# Shaping a minibinder against a biofilm growth-associated repressor

A protein surface that mixes greasy side chains with charged ones poses a double problem: a partner must shield the first kind from water without stranding the second. The mostly helical site on this biofilm growth-associated repressor from Chloroflexota is such a surface. All structures and binding outcomes here come from a model, and none has been measured.

The target sequence: MRDENQEPVAALFKALMHPTRIAILDLLREGAQCVCHLEAALDVRQAYVSQQLSVLREAGLVEDERDGLNVYYRVLKPEVYALLDRARAITGTQPMSPLASDQKEACPCPKCASSTLEKQSLERNR

The starting 63-residue binder: SFPSKEEWIRYFRAILEALLPLAPSDEQFEEMERAGKEAGRENGIDEEIVERLIEEARKARRS

Here is the predicted structure of the unmutated complex.
């Protein structure tokens, strides 16, 4: 139990050493998201997303909140984004794969539906 | 997933460099190396490469 308090940098590094976990954090940058949204955006099985969220939660980076049948996740320590942004500036790389509009449309939750419509509007108006 | 070993290595190095301002201890570097070897194995990365990247980060902190 006390071990996680003694290795905060190593725990953070371990949490960030998985591309799916980085993608999850990117998806959560816009606000809390449900597991359904994360599953659709990442095109992976729900069990796998839940496993990765568990690692992030144990690292103290995210928390879950239940709202009826929906479970939403949000970032506890938005300072993590400064690290990600710095890594991208160092390497000159872009964020992990952007969300596909049709993948968001597969998730019926209110946040996914609202976000998908907004992004589709912007893309069509280019 | 990662499209290539080269991209995985670039990402690993970038994260290490982003953490250097937090002044990781030698024990923290050892734990990061262990975690990096595990992640690298899943992506076909030799453990020797991970060891080299960790040593580079230690040297960068020293300067």
């Amino acid at each position: 139990m006390r071990d996680e308090n003694q290795e905060p940098v190593a725990a953070l590094f371990k949490a960030l050493m998985h591309p799916t976990r980085i993608a999850i954090l990117d998806l959560l940058r816009e606000g809390a998201q449900c597991v359904c949204h994360l599953e659709a955006a990442l095109d992976v099985r729900q069990a796998y997303v839940s496993q990765q969220l568990s690692v992030l939660r144990e690292a103290g980076l995210v928390e879950d909140e239940r709202d009826g049948l929906n479970v939403y996740y949000r970032v506890l320590k938005p300072e993590v984004y400064a690290l990600l942004d710095r890594a991208r500036a160092i390497t000159g790389t872009q964020p992990m794969s952007p969300l596909a509009s049709d993948q968001k449309e597969a998730c019926p939750c209110p946040k996914c539906a609202s976000s998908t419509l907004e992004k589709q509007s912007l893309e069509r108006n280019r | 997933s990662f499209p290539s070993k080269e991209e995985w290595i670039r990402y690993f190095r970038a994260i290490l460099e982003a953490l250097l301002p937090l002044a990781p201890s030698d024990e923290q570097f050892e734990e990061m190396e262990r975690a990096g070897k595990e992640a690298g194995r899943e992506n076909g990365i030799d453990e020797e490469i991970v060891e080299r990247l960790i040593e580079e980060a230690r040297k960068a902190r020293r300067s």

Each step makes substitutions in the parent sequence, meaning the best design up to that point, and is judged against it.

## The first helix and its neighbours

Step 1 introduces Y11W and Q28E, and predicted binding is stronger. Tryptophan keeps tyrosine's hydrogen bond to the backbone of target L16 and its contacts with M17 and I22, while its larger ring also reaches L84, A87 and R88. In the second helix, binder E28 gains a hydrogen bond to the backbone of target V9. Either change could contribute, and both are carried forward.

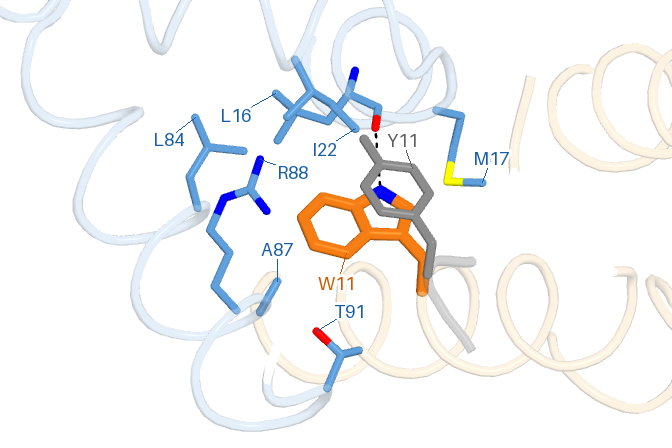
Y11W among target L16, M17, I22, L84, A87 and R88, with the old side chain gray, the new one orange and target residues blue. Each close-up shows one of several predicted models, with close polar atoms joined by dashes; only those that persist from model to model count as bonds in the text.

With P3E, K5P, A18I and P21E, step 2 gives a better predicted binder. Where alanine only grazed the target, binder I18 lies against L83, R86, A87 and I90, and binder E21 forms a new salt bridge with target R86. These gains seem to outweigh the loss of the contacts that binder P24 and E28 made with target V9. Positions 3 and 5 stay off the interface. All four substitutions join the parent sequence.

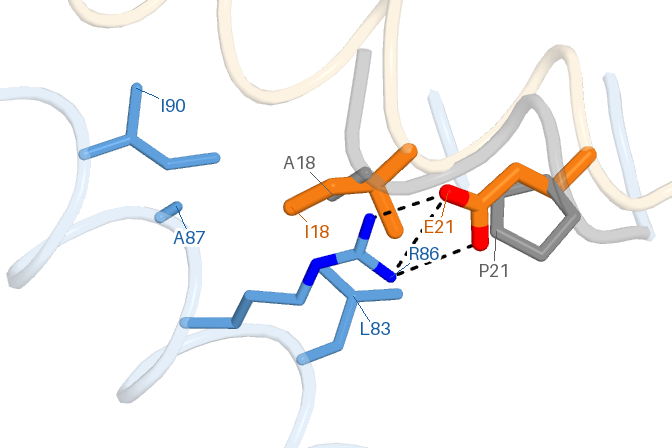
A18I and P21E beside target L83, R86, A87 and I90.

Step 3, A14S with M32K, is predicted to bind far worse, and the model cannot place it reliably. In the parent, binder A14 meets target A87 and I90, and M32 covers target V9, A10 and F13. A hydroxyl and a charge would both be costly to bury there, so either may be responsible.

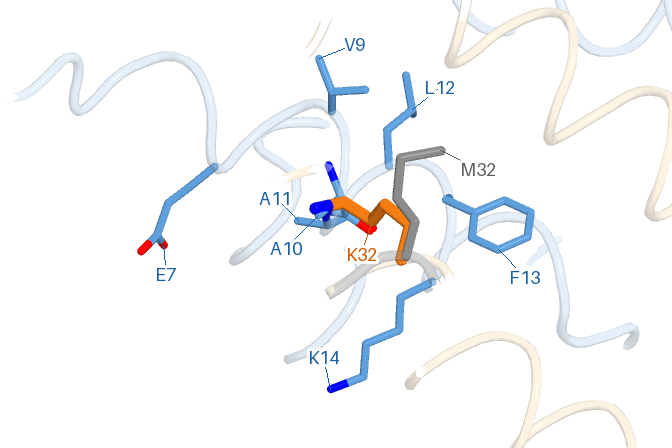
M32K, overlaid on the parent's pose, near target V9, A10 and F13.

Predicted binding is essentially unchanged by I18V and E42Q in step 4. The shorter valine holds target L83, R86 and A87 but loses I90, and binder position 42 gives up a marginal contact with target H18. Binder P24 and E28 regain target V9, perhaps compensating. The parent sequence stays.

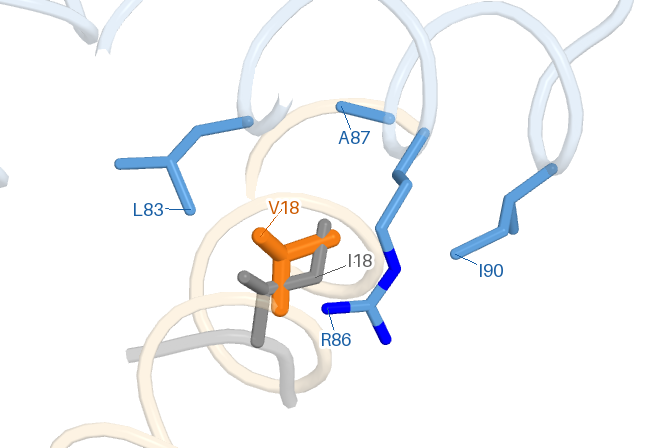
I18V against target L83, R86, A87 and I90.

Step 5 pairs F12Y with E42L, and predicted binding is weaker. Tyrosine meets target F13 and M17 as phenylalanine did, but brings a hydroxyl into nonpolar surroundings, a possible penalty. Binder L42 finds no lasting partner, and binder W8 loses target M17.

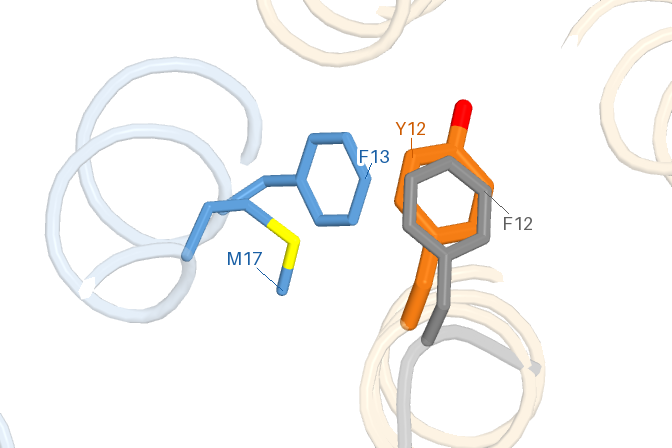
F12Y next to target F13 and M17.

## The second helix and the amino-terminal loop

E28M and G36A, in step 6, leave predicted binding about level. Methionine trades glutamate's contact with target E7 for a faint one with Q6, while the added methyl at binder position 36 settles against target F13. Small gains and losses appear to cancel, and neither substitution is kept.

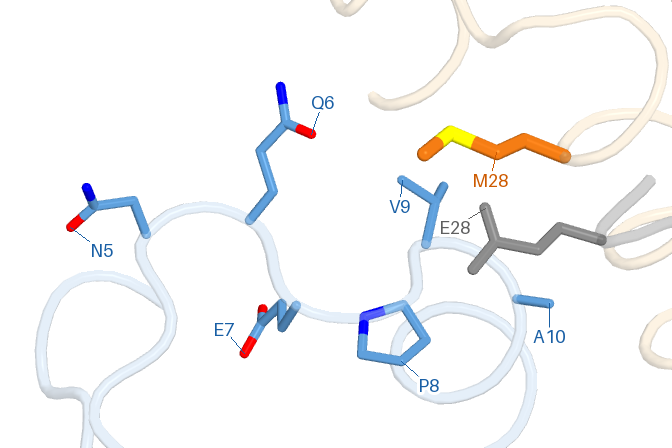
E28M near target Q6, E7 and V9.

Step 7, F2L with M32P, is also predicted to bind about as well as the parent, which remains in place. Leucine still rests on target P19. Proline keeps target V9 and A10 and adds Q6, but loses F13, which binder F29 now touches. Proline often distorts a helix, and a local rearrangement may explain how that ring stays covered.

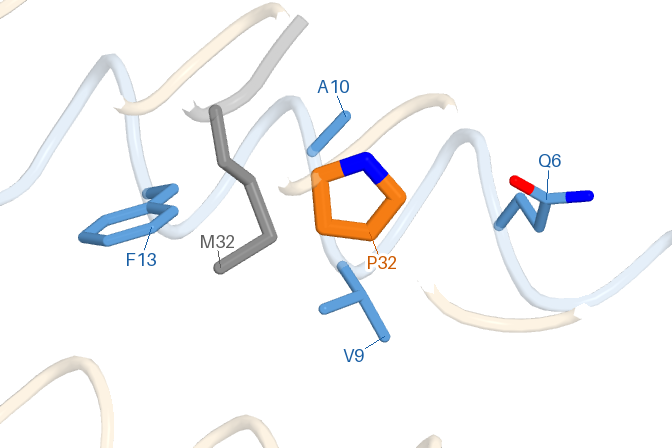
M32P with target Q6, V9, A10 and F13.

## The central face of the first helix

Step 8 makes W11Q and E21Q, and predicted binding is sharply reduced. Of tryptophan's partners, binder Q11 retains only target I22, and the hydrogen bond to target L16 disappears. Neutral Q21 cannot form the salt bridge and merely brushes target R86. Both losses probably matter, though this step cannot separate them.

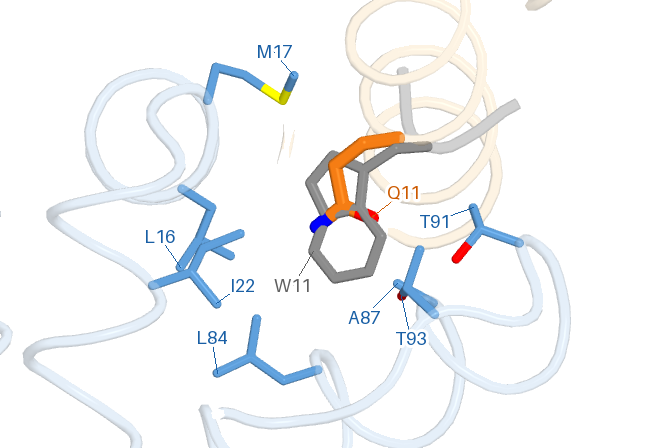
W11Q amid target L16, M17, I22, L84 and A87.

R10S, W11S, E31T and N43M make step 9 a much poorer predicted binder, with no dependable bound structure. Serine is far too small to fill tryptophan's place between target M17, I22 and A87, which makes it a likely cause. However, binder R10, which lay against target T91, is shortened too, and positions 31 and 43 change at the same time.

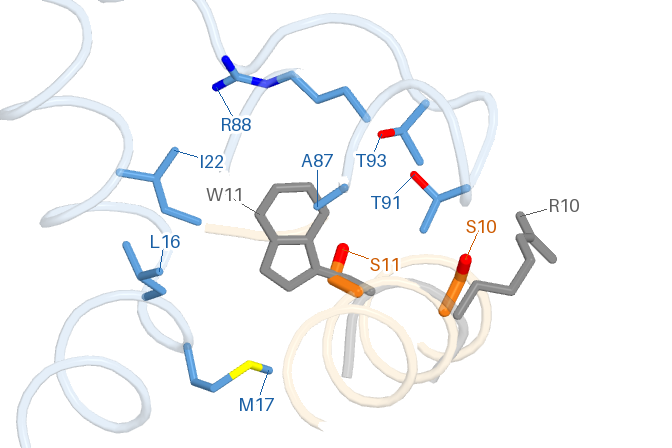
W11S and R10S, overlaid on the parent's pose, near target M17, I22, A87 and T91.

In step 10, A14K, I15W, L19I and S25V give far weaker predicted binding and leave the binder's position uncertain. Binder I15 had fitted among target F13, L16, M17 and A87, and A14 against target A87 and I90, so tryptophan and lysine may simply crowd the interface. Isoleucine also alters the shape that binder position 19 presents to target V9, L12 and F13. Position 25 had no regular partner.

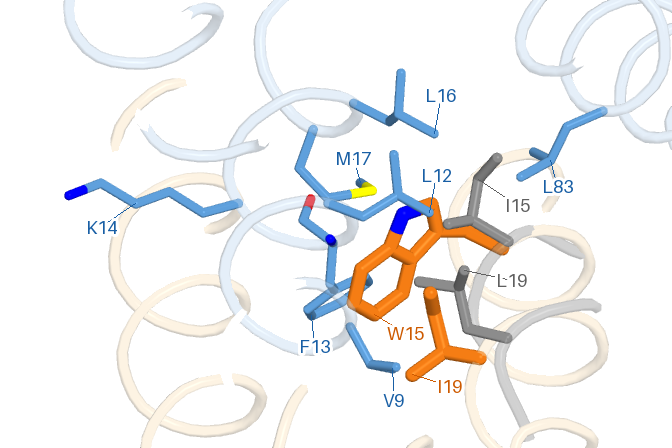
I15W and L19I, overlaid on the parent's pose, beside target V9, L12, F13, L16 and M17.

Step 11 combines F12K with E42Y and is predicted to bind far worse, again without a trustworthy model of the complex. Lysine replaces the ring that met target F13 and M17 with a charged chain, plausibly a larger penalty than the hydroxyl of step 5. Binder position 42 had only skimmed target H18, but a contribution from it cannot be excluded.

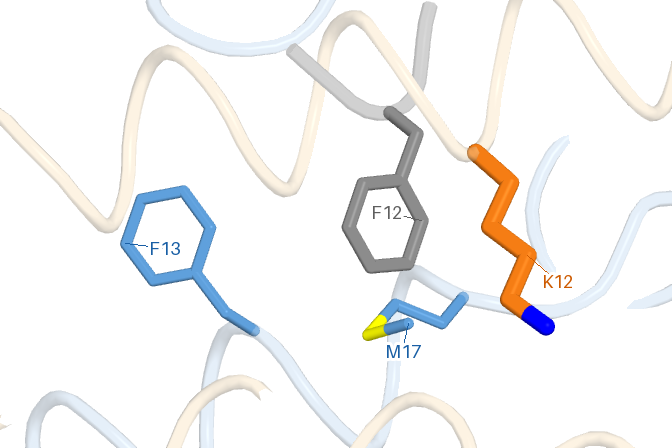
F12K by target F13 and M17.

## The third helix and the interface rim

Predicted binding is improved in step 12 by L53I and I54M, which both enter the parent sequence. Binder position 53 stays clear of the target, and M54 only just reaches target F13, so direct contacts explain little. The third helix may instead adjust how the others sit: binder A35 shifts from target K14 to A10, and E42 closes onto target H18.

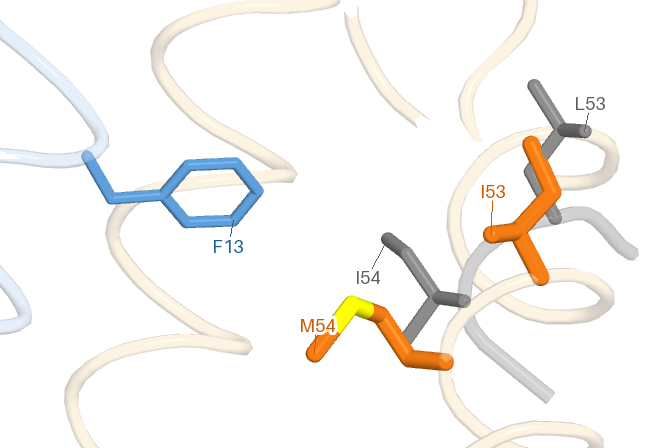
I54M and L53I, shown with target F13.

Step 13, E31P with E42R, is a poorer predicted binder. In this parent, binder E42 forms a salt bridge with target R21. Arginine removes it, brings a like charge to that region and hardly meets target H18. Binder P31 gains contact with target E7 and A10 but may strain its helix, and binder W8 and W11 both lose target M17.

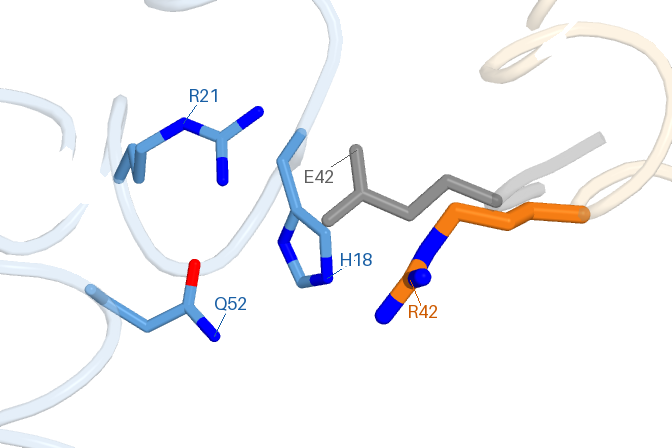
E42R near target H18, R21 and Q52.

With F2M and E31T, step 14 leaves predicted binding much the same, and the parent is retained. Methionine holds target P19 but not I22, while threonine gains a hydrogen bond to target E7. Together with step 7, this suggests that binder position 2 accepts several sizeable nonpolar side chains.

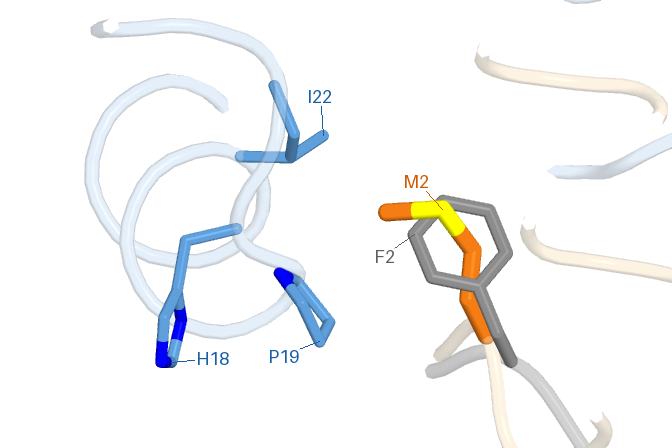
F2M alongside target H18, P19 and I22.

## Ring size across the interface

Step 15 brings S1F and F12W, and predicted binding is much weaker. Binder F1 reaches target P19, A23 and L42, well beyond serine's light touch. Binder W12, however, keeps target M17 and loses F13, and binder W8 loses its hydrogen bond to the M17 backbone. The larger ring may displace central contacts that added surface at the edge cannot replace.

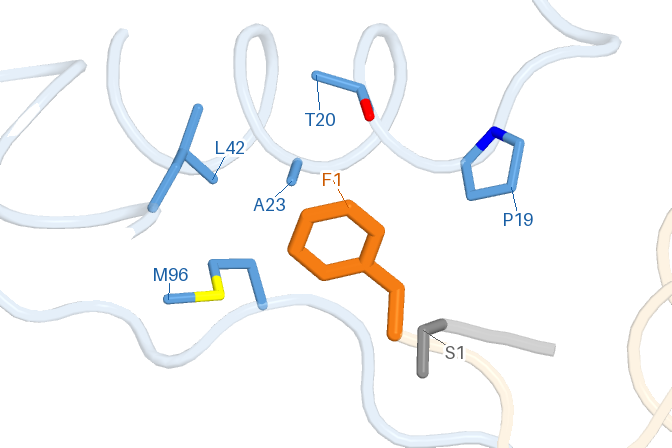
S1F among target P19, T20, A23, L42 and M96.

F2T, E7V, I15F and G36L leave step 16 predicted to bind far worse. Binder F15 extends to target I22, L83 and L84, and L36 meets target M17. Yet binder W8 and W11 lose their hydrogen bonds to the target backbone, and F12 loses target F13, suggesting that the extra bulk pushes neighbours aside. Binder T2 also gives up target P19 and I22, and V7 loses a slight contact with target T93.

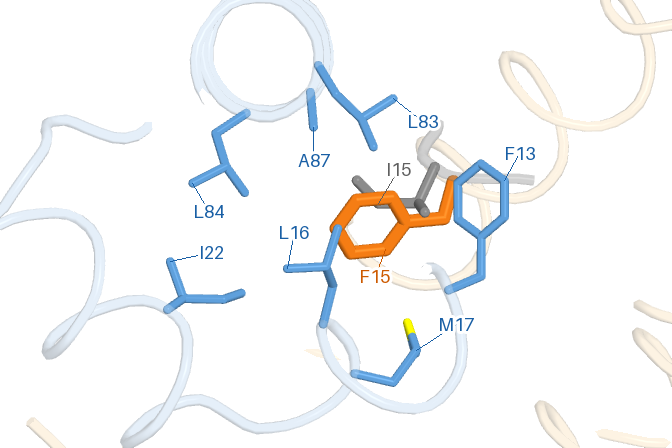
I15F surrounded by target F13, L16, M17, I22, L83, L84 and A87.

## The interface as a whole

The best design is that of step 12, carrying P3E, K5P, Y11W, A18I, P21E, Q28E, L53I and I54M. It is predicted to bind far better than the start, and its interface is modelled with confidence.

The final sequence: SFESPEEWIRWFRAILEILLELAPSDEEFEEMERAGKEAGRENGIDEEIVERIMEEARKARRS

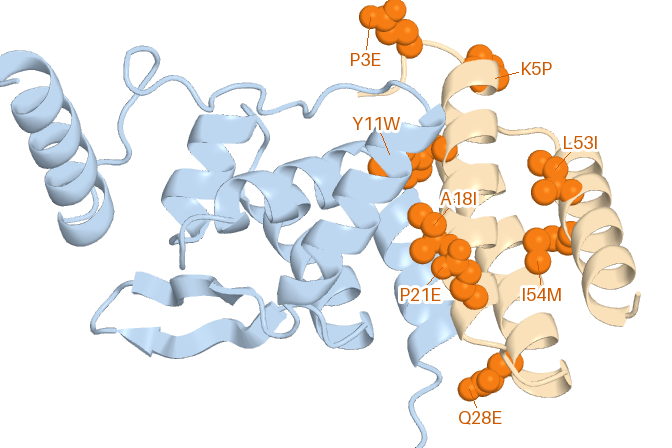
The final complex, with the target pale blue, the binder pale orange and side chains that differ from the start as orange spheres.

The predictions favor a closely fitted nonpolar first helix. Binder position 11 suits tryptophan, spanning target M17, I22 and A87 while hydrogen bonding to the L16 backbone, and W8 bonds to the M17 backbone nearby. Binder F12, I15, L16 and L19 gather around target F13, with M32 joining from the second helix and methionine at 54 behind them. Position 14 appears to need a small side chain, and position 18 takes isoleucine or valine against target L83 and A87.

At the rim, the favored design has a nonpolar residue at position 2 over target P19, and sets binder E21, E38 and E42 against target R86, K14 and R21. Although substitutions were always tested in groups, the predictions argue against small or polar replacements for W11, polar or larger ones for F12, extra bulk at 15, lysine at 14 or 32, and a positive charge at 42.